# Substitutions in a minibinder against Gp37

The starting design is a helical minibinder of 63 residues, modelled against strands and loops of the Gp37 protein from Microbacteriaceae. All structures here are predictions, and every verdict on binding is computed from them, not measured.

Target sequence: MADPVSQEVELKRALAQYLHDQQVGVYKAGTIPYTATERGIFTNGPDLPTTLDNCIVLTSRRPIPEGRSNLVFPIDILSRVKGNRIAAGNLAGFIFDALDHKEGVPPGMHISWAWEFSRLDYSADSNGRTASIQTFYFRGRRRGA

Starting design: SDQEIFQEIYDRFSKAKTLDEVREIFKEYLKNPSVTPRDIFLLAIINGSFPYSEVEAIYDELQ

This is the structural model for those sequences.
């Protein structure tokens, strides 16, 4: 018997699916591998393959209480692309457009409001990979409230 | 500047080949008050070639 899925984990999975549905990346549940042409979305930290130049990683911070009824869920969205800073900026902009100032995103999670809290961009490394780290806040109803 | 420091960390992790090197990068930059342990952790995850759980263990060890 598996443990119940926490609200944090459910939100990350719903967010991964939403970004897939918005064509930002590709999300495959479980252990199904991503191809080299797919921008795979990783919700937990099993192995991030060294050969995968383009990917998105979702990792949660501790939720922030907001009164008795709500939590604010910080999620770091780490994106990596092969290419120059324009390529990384396009992906970060895609993520921003999908999430910032949105109601009910991701769907089914009782999120009232989502917004970009911060963004940092990184120039290409020696492997030609550029990256962005964006933190989004998701304001939603506390489970059981 | 803070952006230059974070870029330097990002570049260092792209060259790290062992978890011992990852640990040493953490130790070095934790001395800088402008850098949080979370900053280093996220840069290790996105630019590293190491399992999330192993990087997380280093992060937890050094807090």
């Amino acid at each position: 018997m598996a443990d119940p899925v926490s609200q944090e984990v459910e939100l990350k999975r719903a967010l991964a699916q939403y970004l897939h549905d918005q064509q930002v990346g590709v999300y495959k549940a479980g252990t199904i591998p991503y191809t080299a042409t797919e921008r795979g979305i990783f919700t937990n930290g099993p192995d991030l393959p060294t050969t995968l130049d383009n990917c998105i990683v979702l990792t949660s911070r501790r939720p922030i209480p907001e009164g008795r009824s709500n939590l604010v869920f910080p999620i770091d969205i780490l994106s990596r692309v092969k290419g120059n800073r324009i390529a990384a900026g396009n992906l970060a902009g895609f993520i921003f457009d999908a999430l910032d100032h949105k109601e009910g995103v991701p769907p089914g999670m009782h999120i009232s409001w989502a917004w970009e809290f911060s963004r940092l961009d990184y120039s290409a490394d020696s492997n030609g990979r550029t990256a962005s780290i964006q933190t989004f806040y998701f304001r939603g109803r506390r489970r059981g409230a | 500047s803070d952006q230059e420091i974070f870029q330097e960390i990002y570049d260092r992790f792209s060259k790290a080949k062992t978890l011992d090197e990852v640990r040493e990068i953490f130790k070095e930059y934790l001395k800088n008050p402008s850098v949080t342990p979370r900053d280093i952790f996220l840069l290790a995850i996105i630019n590293g070639s190491f399992p999330y759980s192993e990087v997380e263990a280093i992060y937890d060890e050094l807090q």

Binder helix 1 lies along the target from Leu120 to Asp125. Helix 3 covers target Leu78 and Ile133 and forms a salt bridge with Asp76, while the start of helix 4 reaches target Thr59. Each design is compared with the parent sequence, the best so far.

## Helix 3 and its neighbours

The first design changes leucine 43 to threonine and isoleucine 46 to phenylalanine. Leu43 rests on target Tyr122 and Ile133, and Ile46 on target Leu78, Ser79, Arg80 and Ala131. The pair ranks far worse, with no reliable placement on the target. Threonine may cover too little nonpolar surface, or phenylalanine may crowd its site.

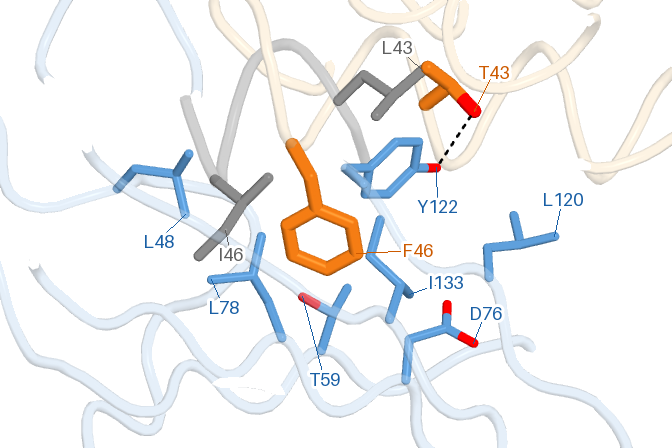
Leucine 43 to threonine and isoleucine 46 to phenylalanine near target Leu78, Tyr122 and Ile133, with old side chains gray, new ones orange and target residues blue. Only one of the repeated predictions is pictured each time, with dashes for its possible hydrogen bonds; some don't hold up in repeat predictions, and the text doesn't count them.

Next come leucine 42 to asparagine and tyrosine 52 to glutamate. Leu42 touches target Asp76, Leu78 and Ile133; Tyr52 meets target Gly45 and hydrogen-bonds to Thr59. The modelled interaction gets much weaker, leaving no trustworthy complex. Both replacements plausibly give up nonpolar contact.

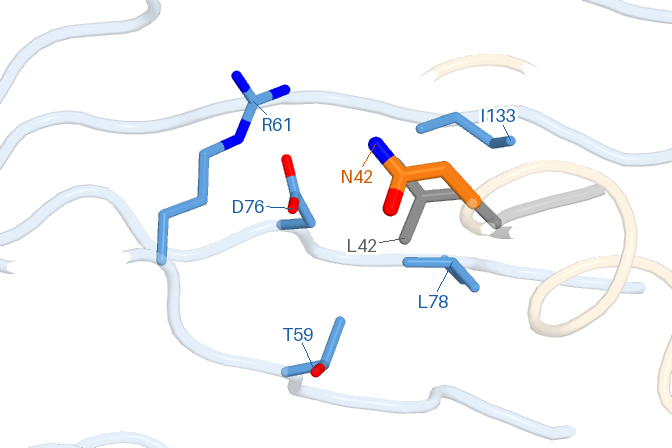
Leucine 42 to asparagine, overlaid on the parent pose near target Asp76, Leu78 and Ile133.

Leucine 42 to tryptophan and isoleucine 46 to tyrosine enlarge side chains that both contact target Leu78. This design is predicted to bind far worse. Its position is uncertain, perhaps because the rings cannot fit between helix and strands.

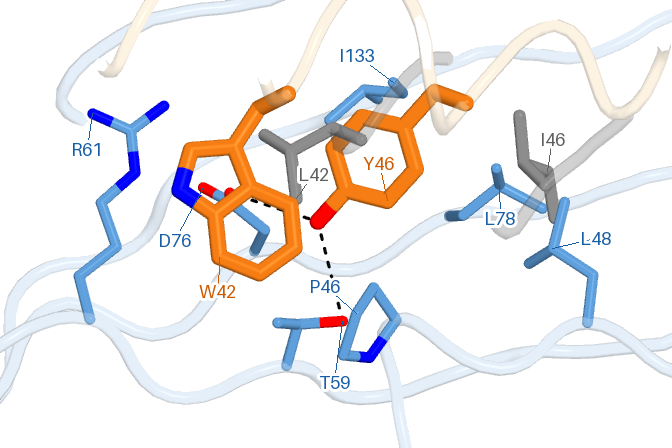
Leucine 42 to tryptophan and isoleucine 46 to tyrosine near target Leu78 and Ile133.

Tyrosine 10 to valine joins leucine 42 to alanine and serine 49 to histidine. Tyr10 lies against target Tyr122, Asp125 and Ala131 and hydrogen-bonds to the Arg129 backbone; Leu42 covers target Leu78, and Ser49 grazes target Thr50. The result is a much poorer predicted binder without a settled pose. Shrinking positions 10 and 42 could leave gaps under both helices.

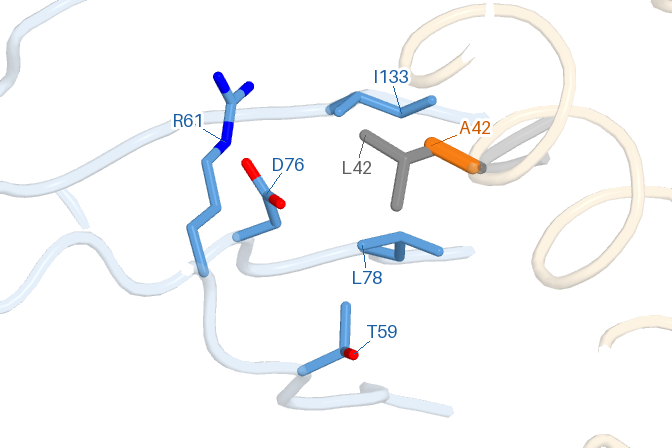
Leucine 42 to alanine, overlaid on the parent pose near target Leu78 and Ile133.

Another design combines isoleucine 45 to asparagine, asparagine 47 to serine and tyrosine 52 to glutamate. Ile45 touches target Leu78, Asn47 brushes target Arg80 and Asp125, and Tyr52 leans on target Thr59. Together they are predicted to be very harmful, and no dependable contacts emerge. Lost hydrophobic surface at 45 or 52 may be responsible.

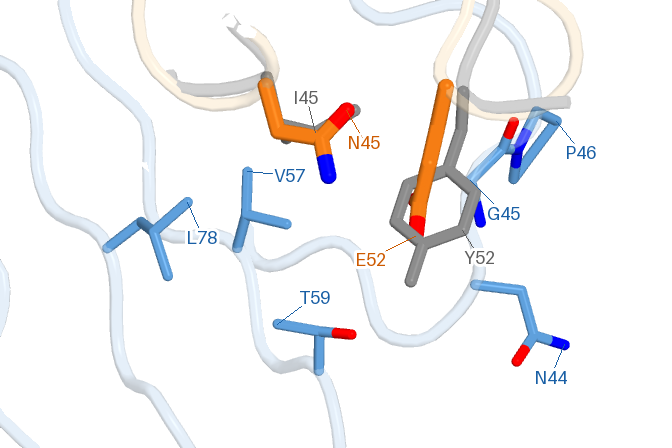
Isoleucine 45 to asparagine and tyrosine 52 to glutamate, overlaid on the parent pose near target Thr59 and Leu78.

Aspartate 11 to proline accompanies arginine 38 to leucine and asparagine 47 to valine. Arg38 forms the salt bridge with target Asp76 and hydrogen-bonds to the Ser60 backbone; the other two only skim target Asp125 and its neighbours. The design ranks far worse and cannot be placed reliably. Proline may disrupt helix 1, and leucine cannot replace arginine's polar bonds, but neither effect is isolated.

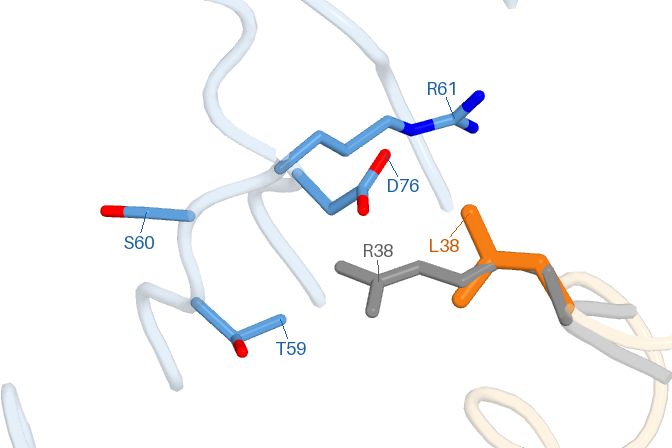
Arginine 38 to leucine, overlaid on the parent pose near target Ser60, Arg61 and Asp76.

## The flanks at helices 1 and 4

Glutamine 7 to methionine is tried with leucine 43 to valine and tyrosine 52 to arginine. Gln7 hydrogen-bonds to the backbone of target Ser123, Leu43 contacts target Tyr122 and Ile133, and Tyr52 meets target Thr59. Predicted binding is much worse, with no clear pose. Valine's shorter reach, or a charge replacing the ring at 52, could contribute.

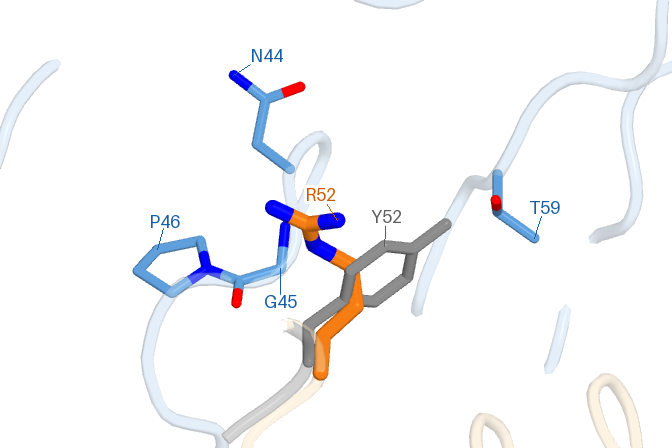
Tyrosine 52 to arginine, overlaid on the parent pose near target Gly45 and Thr59.

Tyrosine 10 to leucine, arginine 38 to aspartate and isoleucine 46 to glutamine alter contacts with target Tyr122, Asp76 and Leu78, respectively. The modelled interaction gets far weaker and its geometry is unresolved. Aspartate may repel target Asp76, while glutamine would bring an amide onto nonpolar surface.

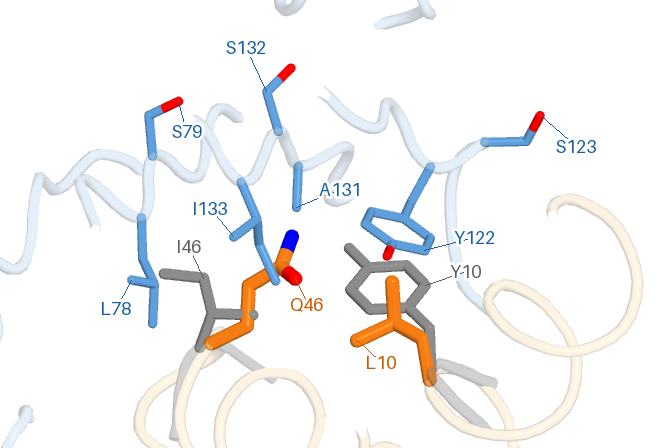
Tyrosine 10 to leucine and isoleucine 46 to glutamine, overlaid on the parent pose near target Tyr122 and Leu78.

Tyrosine 10 to histidine changes the ring beside target Tyr122, and proline 51 to lysine changes a loop residue against target Asp47. This is a far poorer predicted binder, lacking a credible pose. Histidine may be too polar, or the loop too flexible without proline.

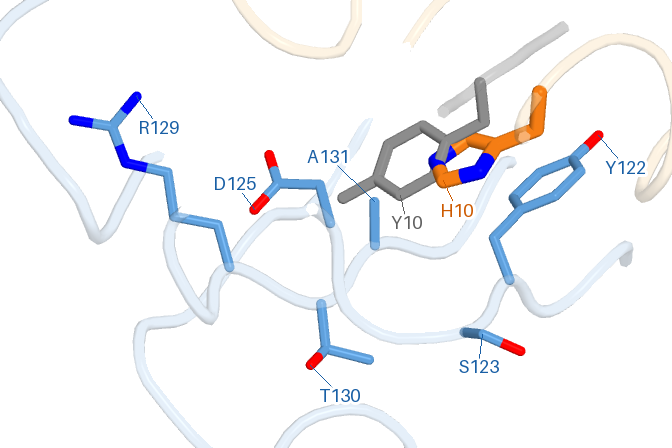
Tyrosine 10 to histidine near target Tyr122, Asp125 and Ala131.

Aspartate 11 to glutamate, at the fringe by target Ala124 and Asp125, is paired with tyrosine 52 to lysine, by target Gly45 and Thr59. The design ranks worse. Glu11 only grazes target Ala124, and Lys52 makes a backbone hydrogen bond to target Asp47 but loses the ring's contacts, which is the likelier cost.

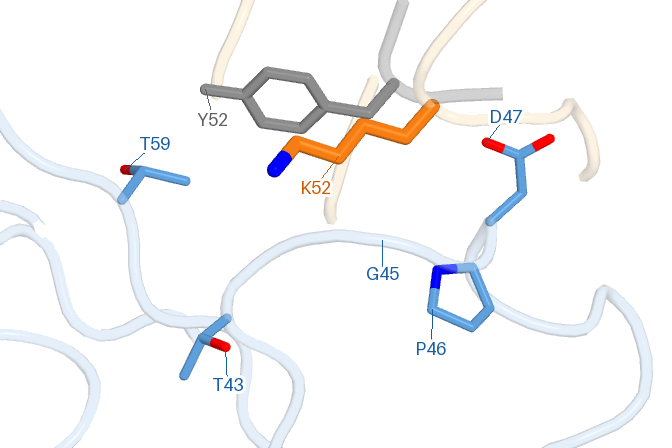
Tyrosine 52 to lysine near target Gly45, Asp47 and Thr59.

Tyrosine 10 to phenylalanine and tyrosine 52 to phenylalanine remove hydroxyls near target Arg129 and Thr59, while isoleucine 46 to alanine trims the side chain over target Leu78. The combination is predicted to be harmless, ranking about level, and the parent sequence stays. Phe10 contacts target Tyr122, Thr130 and Ala131; Phe52 meets target Asn44, Val57 and Thr59. Ala46 touches target Ile133, and binder Gly48 now supplies the backbone hydrogen bond to target Arg80. The rings seem to matter more than their hydroxyls, and the interface apparently adjusts around a small residue at 46.

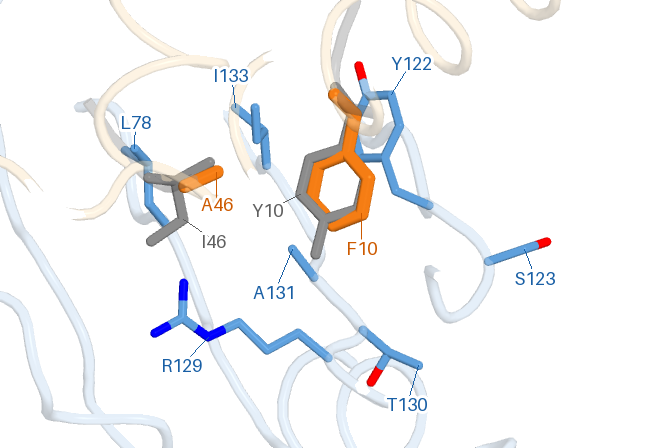
Tyrosine 10 to phenylalanine and isoleucine 46 to alanine near target Tyr122, Ala131 and Ile133.

Glutamine 7 to leucine and tyrosine 10 to histidine replace residues that touch target Tyr122 and hydrogen-bond to the target backbone. They are predicted to be strongly harmful, and the binder finds no definite position. Histidine may be a poor substitute for a nonpolar ring, and leucine's side chain cannot bond to target Ser123.

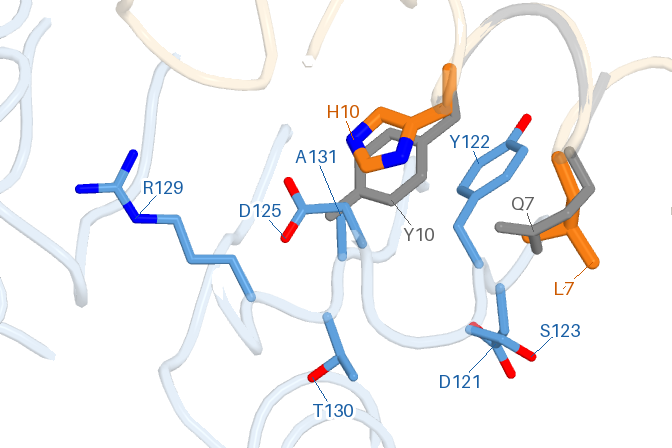
Glutamine 7 to leucine and tyrosine 10 to histidine, overlaid on the parent pose near target Tyr122 and Ser123.

Glutamine 3 to arginine comes with tyrosine 10 to phenylalanine and phenylalanine 13 to leucine. Gln3 and Tyr10 hydrogen-bond to the target backbone at Asp121 and Arg129, respectively; Phe13 has no lasting target contact. The design ranks better and becomes the parent sequence, carrying all three forward. Arg3 keeps the backbone bond, and Phe10 still lies against target Tyr122, Asp125 and Ala131. Target Asp47 loses contact with binder Pro51 but gains a backbone hydrogen bond with binder Tyr52. These contacts do not reveal which substitution helps.

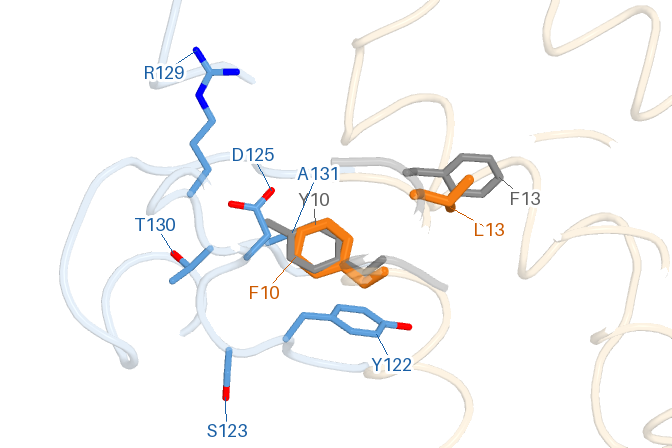
Tyrosine 10 to phenylalanine and phenylalanine 13 to leucine, with target Tyr122, Asp125 and Ala131.

## The rim and positions beyond it

Asparagine 32 to aspartate and leucine 62 to phenylalanine affect residues without persistent target contacts. Predicted binding is essentially unchanged, and the pair is not adopted. Neither new side chain engages the target, which probably explains the result.

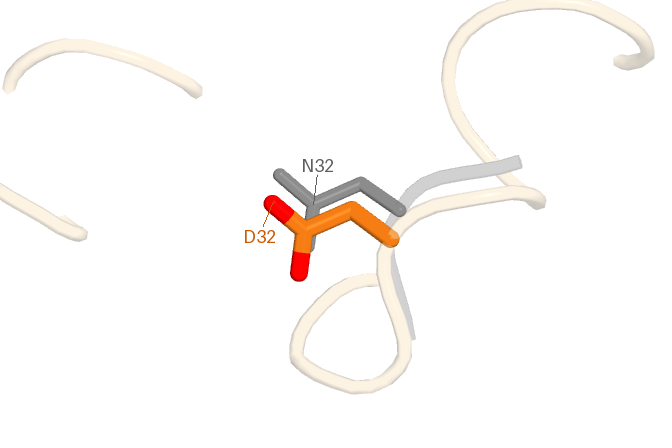
Asparagine 32 to aspartate, with no target residue close enough to draw.

Glutamine 7 to serine and phenylalanine 10 to tyrosine both change neighbours of target Tyr122. The design ranks about the same, so the parent sequence stands. Ser7 retains the bond to the target Ser123 backbone, Tyr10 regains its bond to target Arg129, and binder Asp11 adds one to the target Ser126 backbone. Extra hydrogen bonds may gain little where they replace bonds to water.

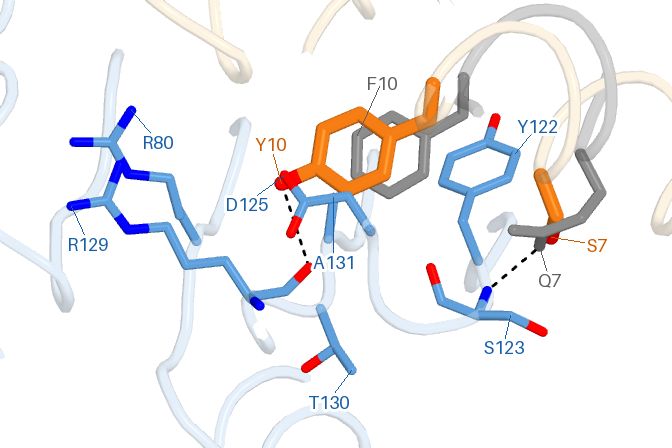
Glutamine 7 to serine and phenylalanine 10 to tyrosine near target Ser123 and Arg129.

Asparagine 47 to valine is combined with leucine 62 to phenylalanine. In this parent sequence, Asn47 has a backbone hydrogen bond to target Arg80, and Leu62 is off the interface. The modelled interaction gets stronger, and both substitutions are carried forward. Val47 keeps the backbone bond, Phe62 stays off the target, and binder Ser14 gains a hydrogen bond to target Asp125. Valine is the likelier contributor, since the earlier pair containing Phe62 made no difference, though it is never tested alone. Its earlier poor showing may reflect the accompanying Pro11 and Leu38.

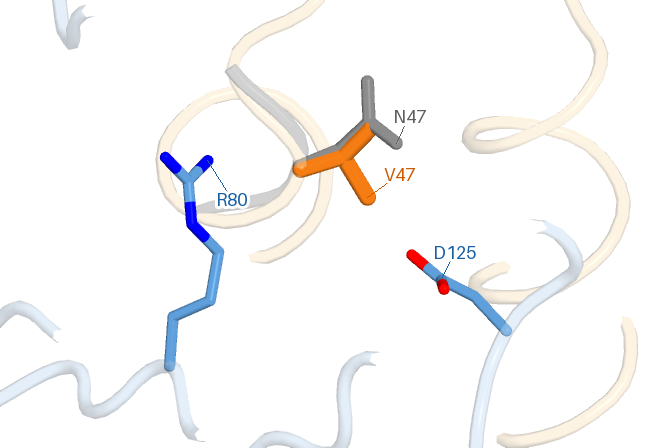
Asparagine 47 to valine near target Arg80 and Asp125.

## Contacts over the target strands

The next substitutions are arginine 3 to aspartate and phenylalanine 6 to tryptophan. Arg3 bonds to the target Asp121 backbone despite the nearby positive charge of target Arg85; Phe6 rests on target Leu120 and Tyr122. The design is predicted to bind worse. Trp6 keeps the same partners, but Asp3 loses steady contact, suggesting that aspartate is too short or unfavourably charged beside target Asp121.

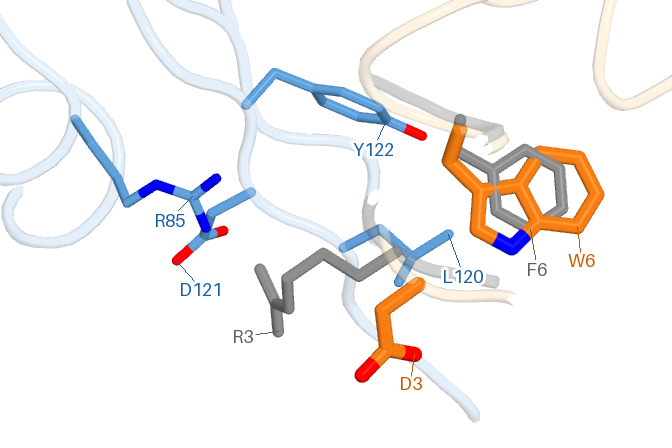
Arginine 3 to aspartate and phenylalanine 6 to tryptophan near target Leu120, Asp121 and Tyr122.

Leucine 42 to glycine and isoleucine 45 to lysine replace side chains covering target Leu78. A much poorer predicted binder results, with no convincing placement. Glycine may loosen the helix and leave a cavity, while lysine would put charge beside a hydrophobic patch.

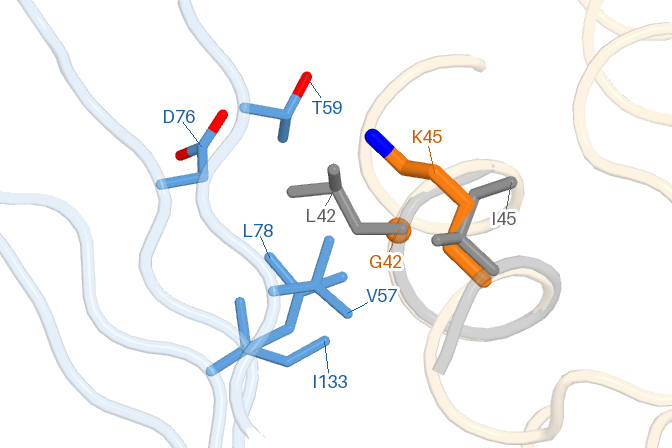
Leucine 42 to glycine and isoleucine 45 to lysine, overlaid on the parent pose near target Leu78 and Ile133.

Arginine 38 to glutamate reverses the charge facing target Asp76, while leucine 42 to tyrosine and isoleucine 46 to leucine reshape the contact with target Leu78. The design ranks far worse and yields no reliable complex. Charge repulsion and crowding at 42 are both plausible causes.

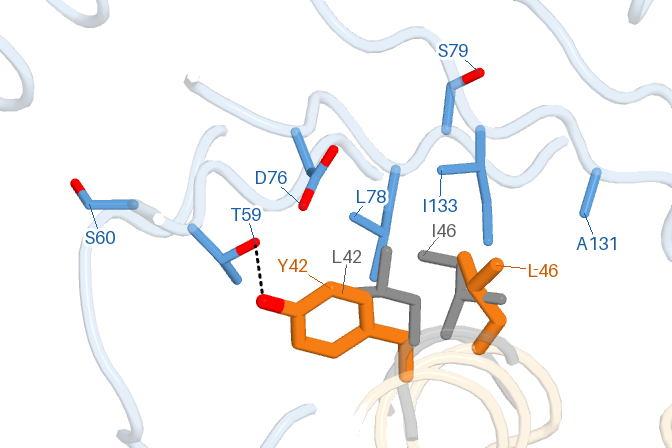
Leucine 42 to tyrosine and isoleucine 46 to leucine near target Asp76, Leu78 and Ile133.

## The whole interface

The best design carries Arg3, Phe10, Leu13, Val47 and Phe62. It ranks far better than the start, and its interface is confidently predicted.

Final sequence: SDREIFQEIFDRLSKAKTLDEVREIFKEYLKNPSVTPRDIFLLAIIVGSFPYSEVEAIYDEFQ

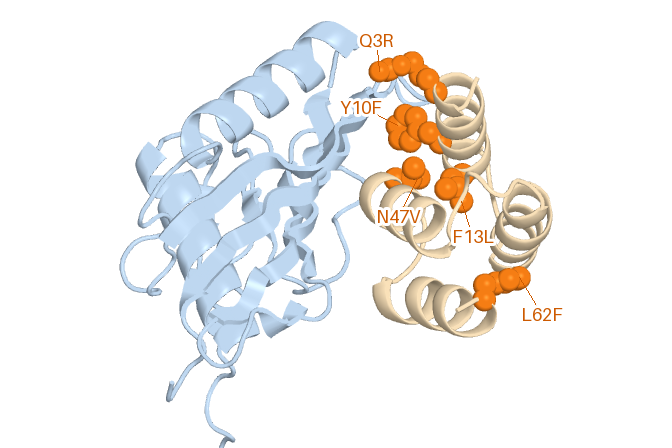
The final complex, with the target pale blue, the binder pale orange and side chains that differ from the start as orange spheres.

The predictions favor a medium-sized aliphatic face on helix 3, with binder Leu42, Leu43, Ile45 and Ile46 covering target Leu78, Tyr122 and Ile133. Alanine at 46 is tolerated in one combination. Beside this patch, they favor binder Arg38 against target Asp76 and a backbone hydrogen bond to target Arg80, with valine suitable at 47. On the flanks, they favor phenylalanine or tyrosine at binder positions 10 and 52, a retained Phe6, and side chains at 3 and 7 that hydrogen-bond to the target backbone.

Because substitutions always come in groups, the warnings are inferences. The predictions argue against bulky rings or polar residues on the helix 3 patch, shrinking position 42, acids at 3 or 38, histidine or aliphatic residues at 10, proline at 11, and charge at 52.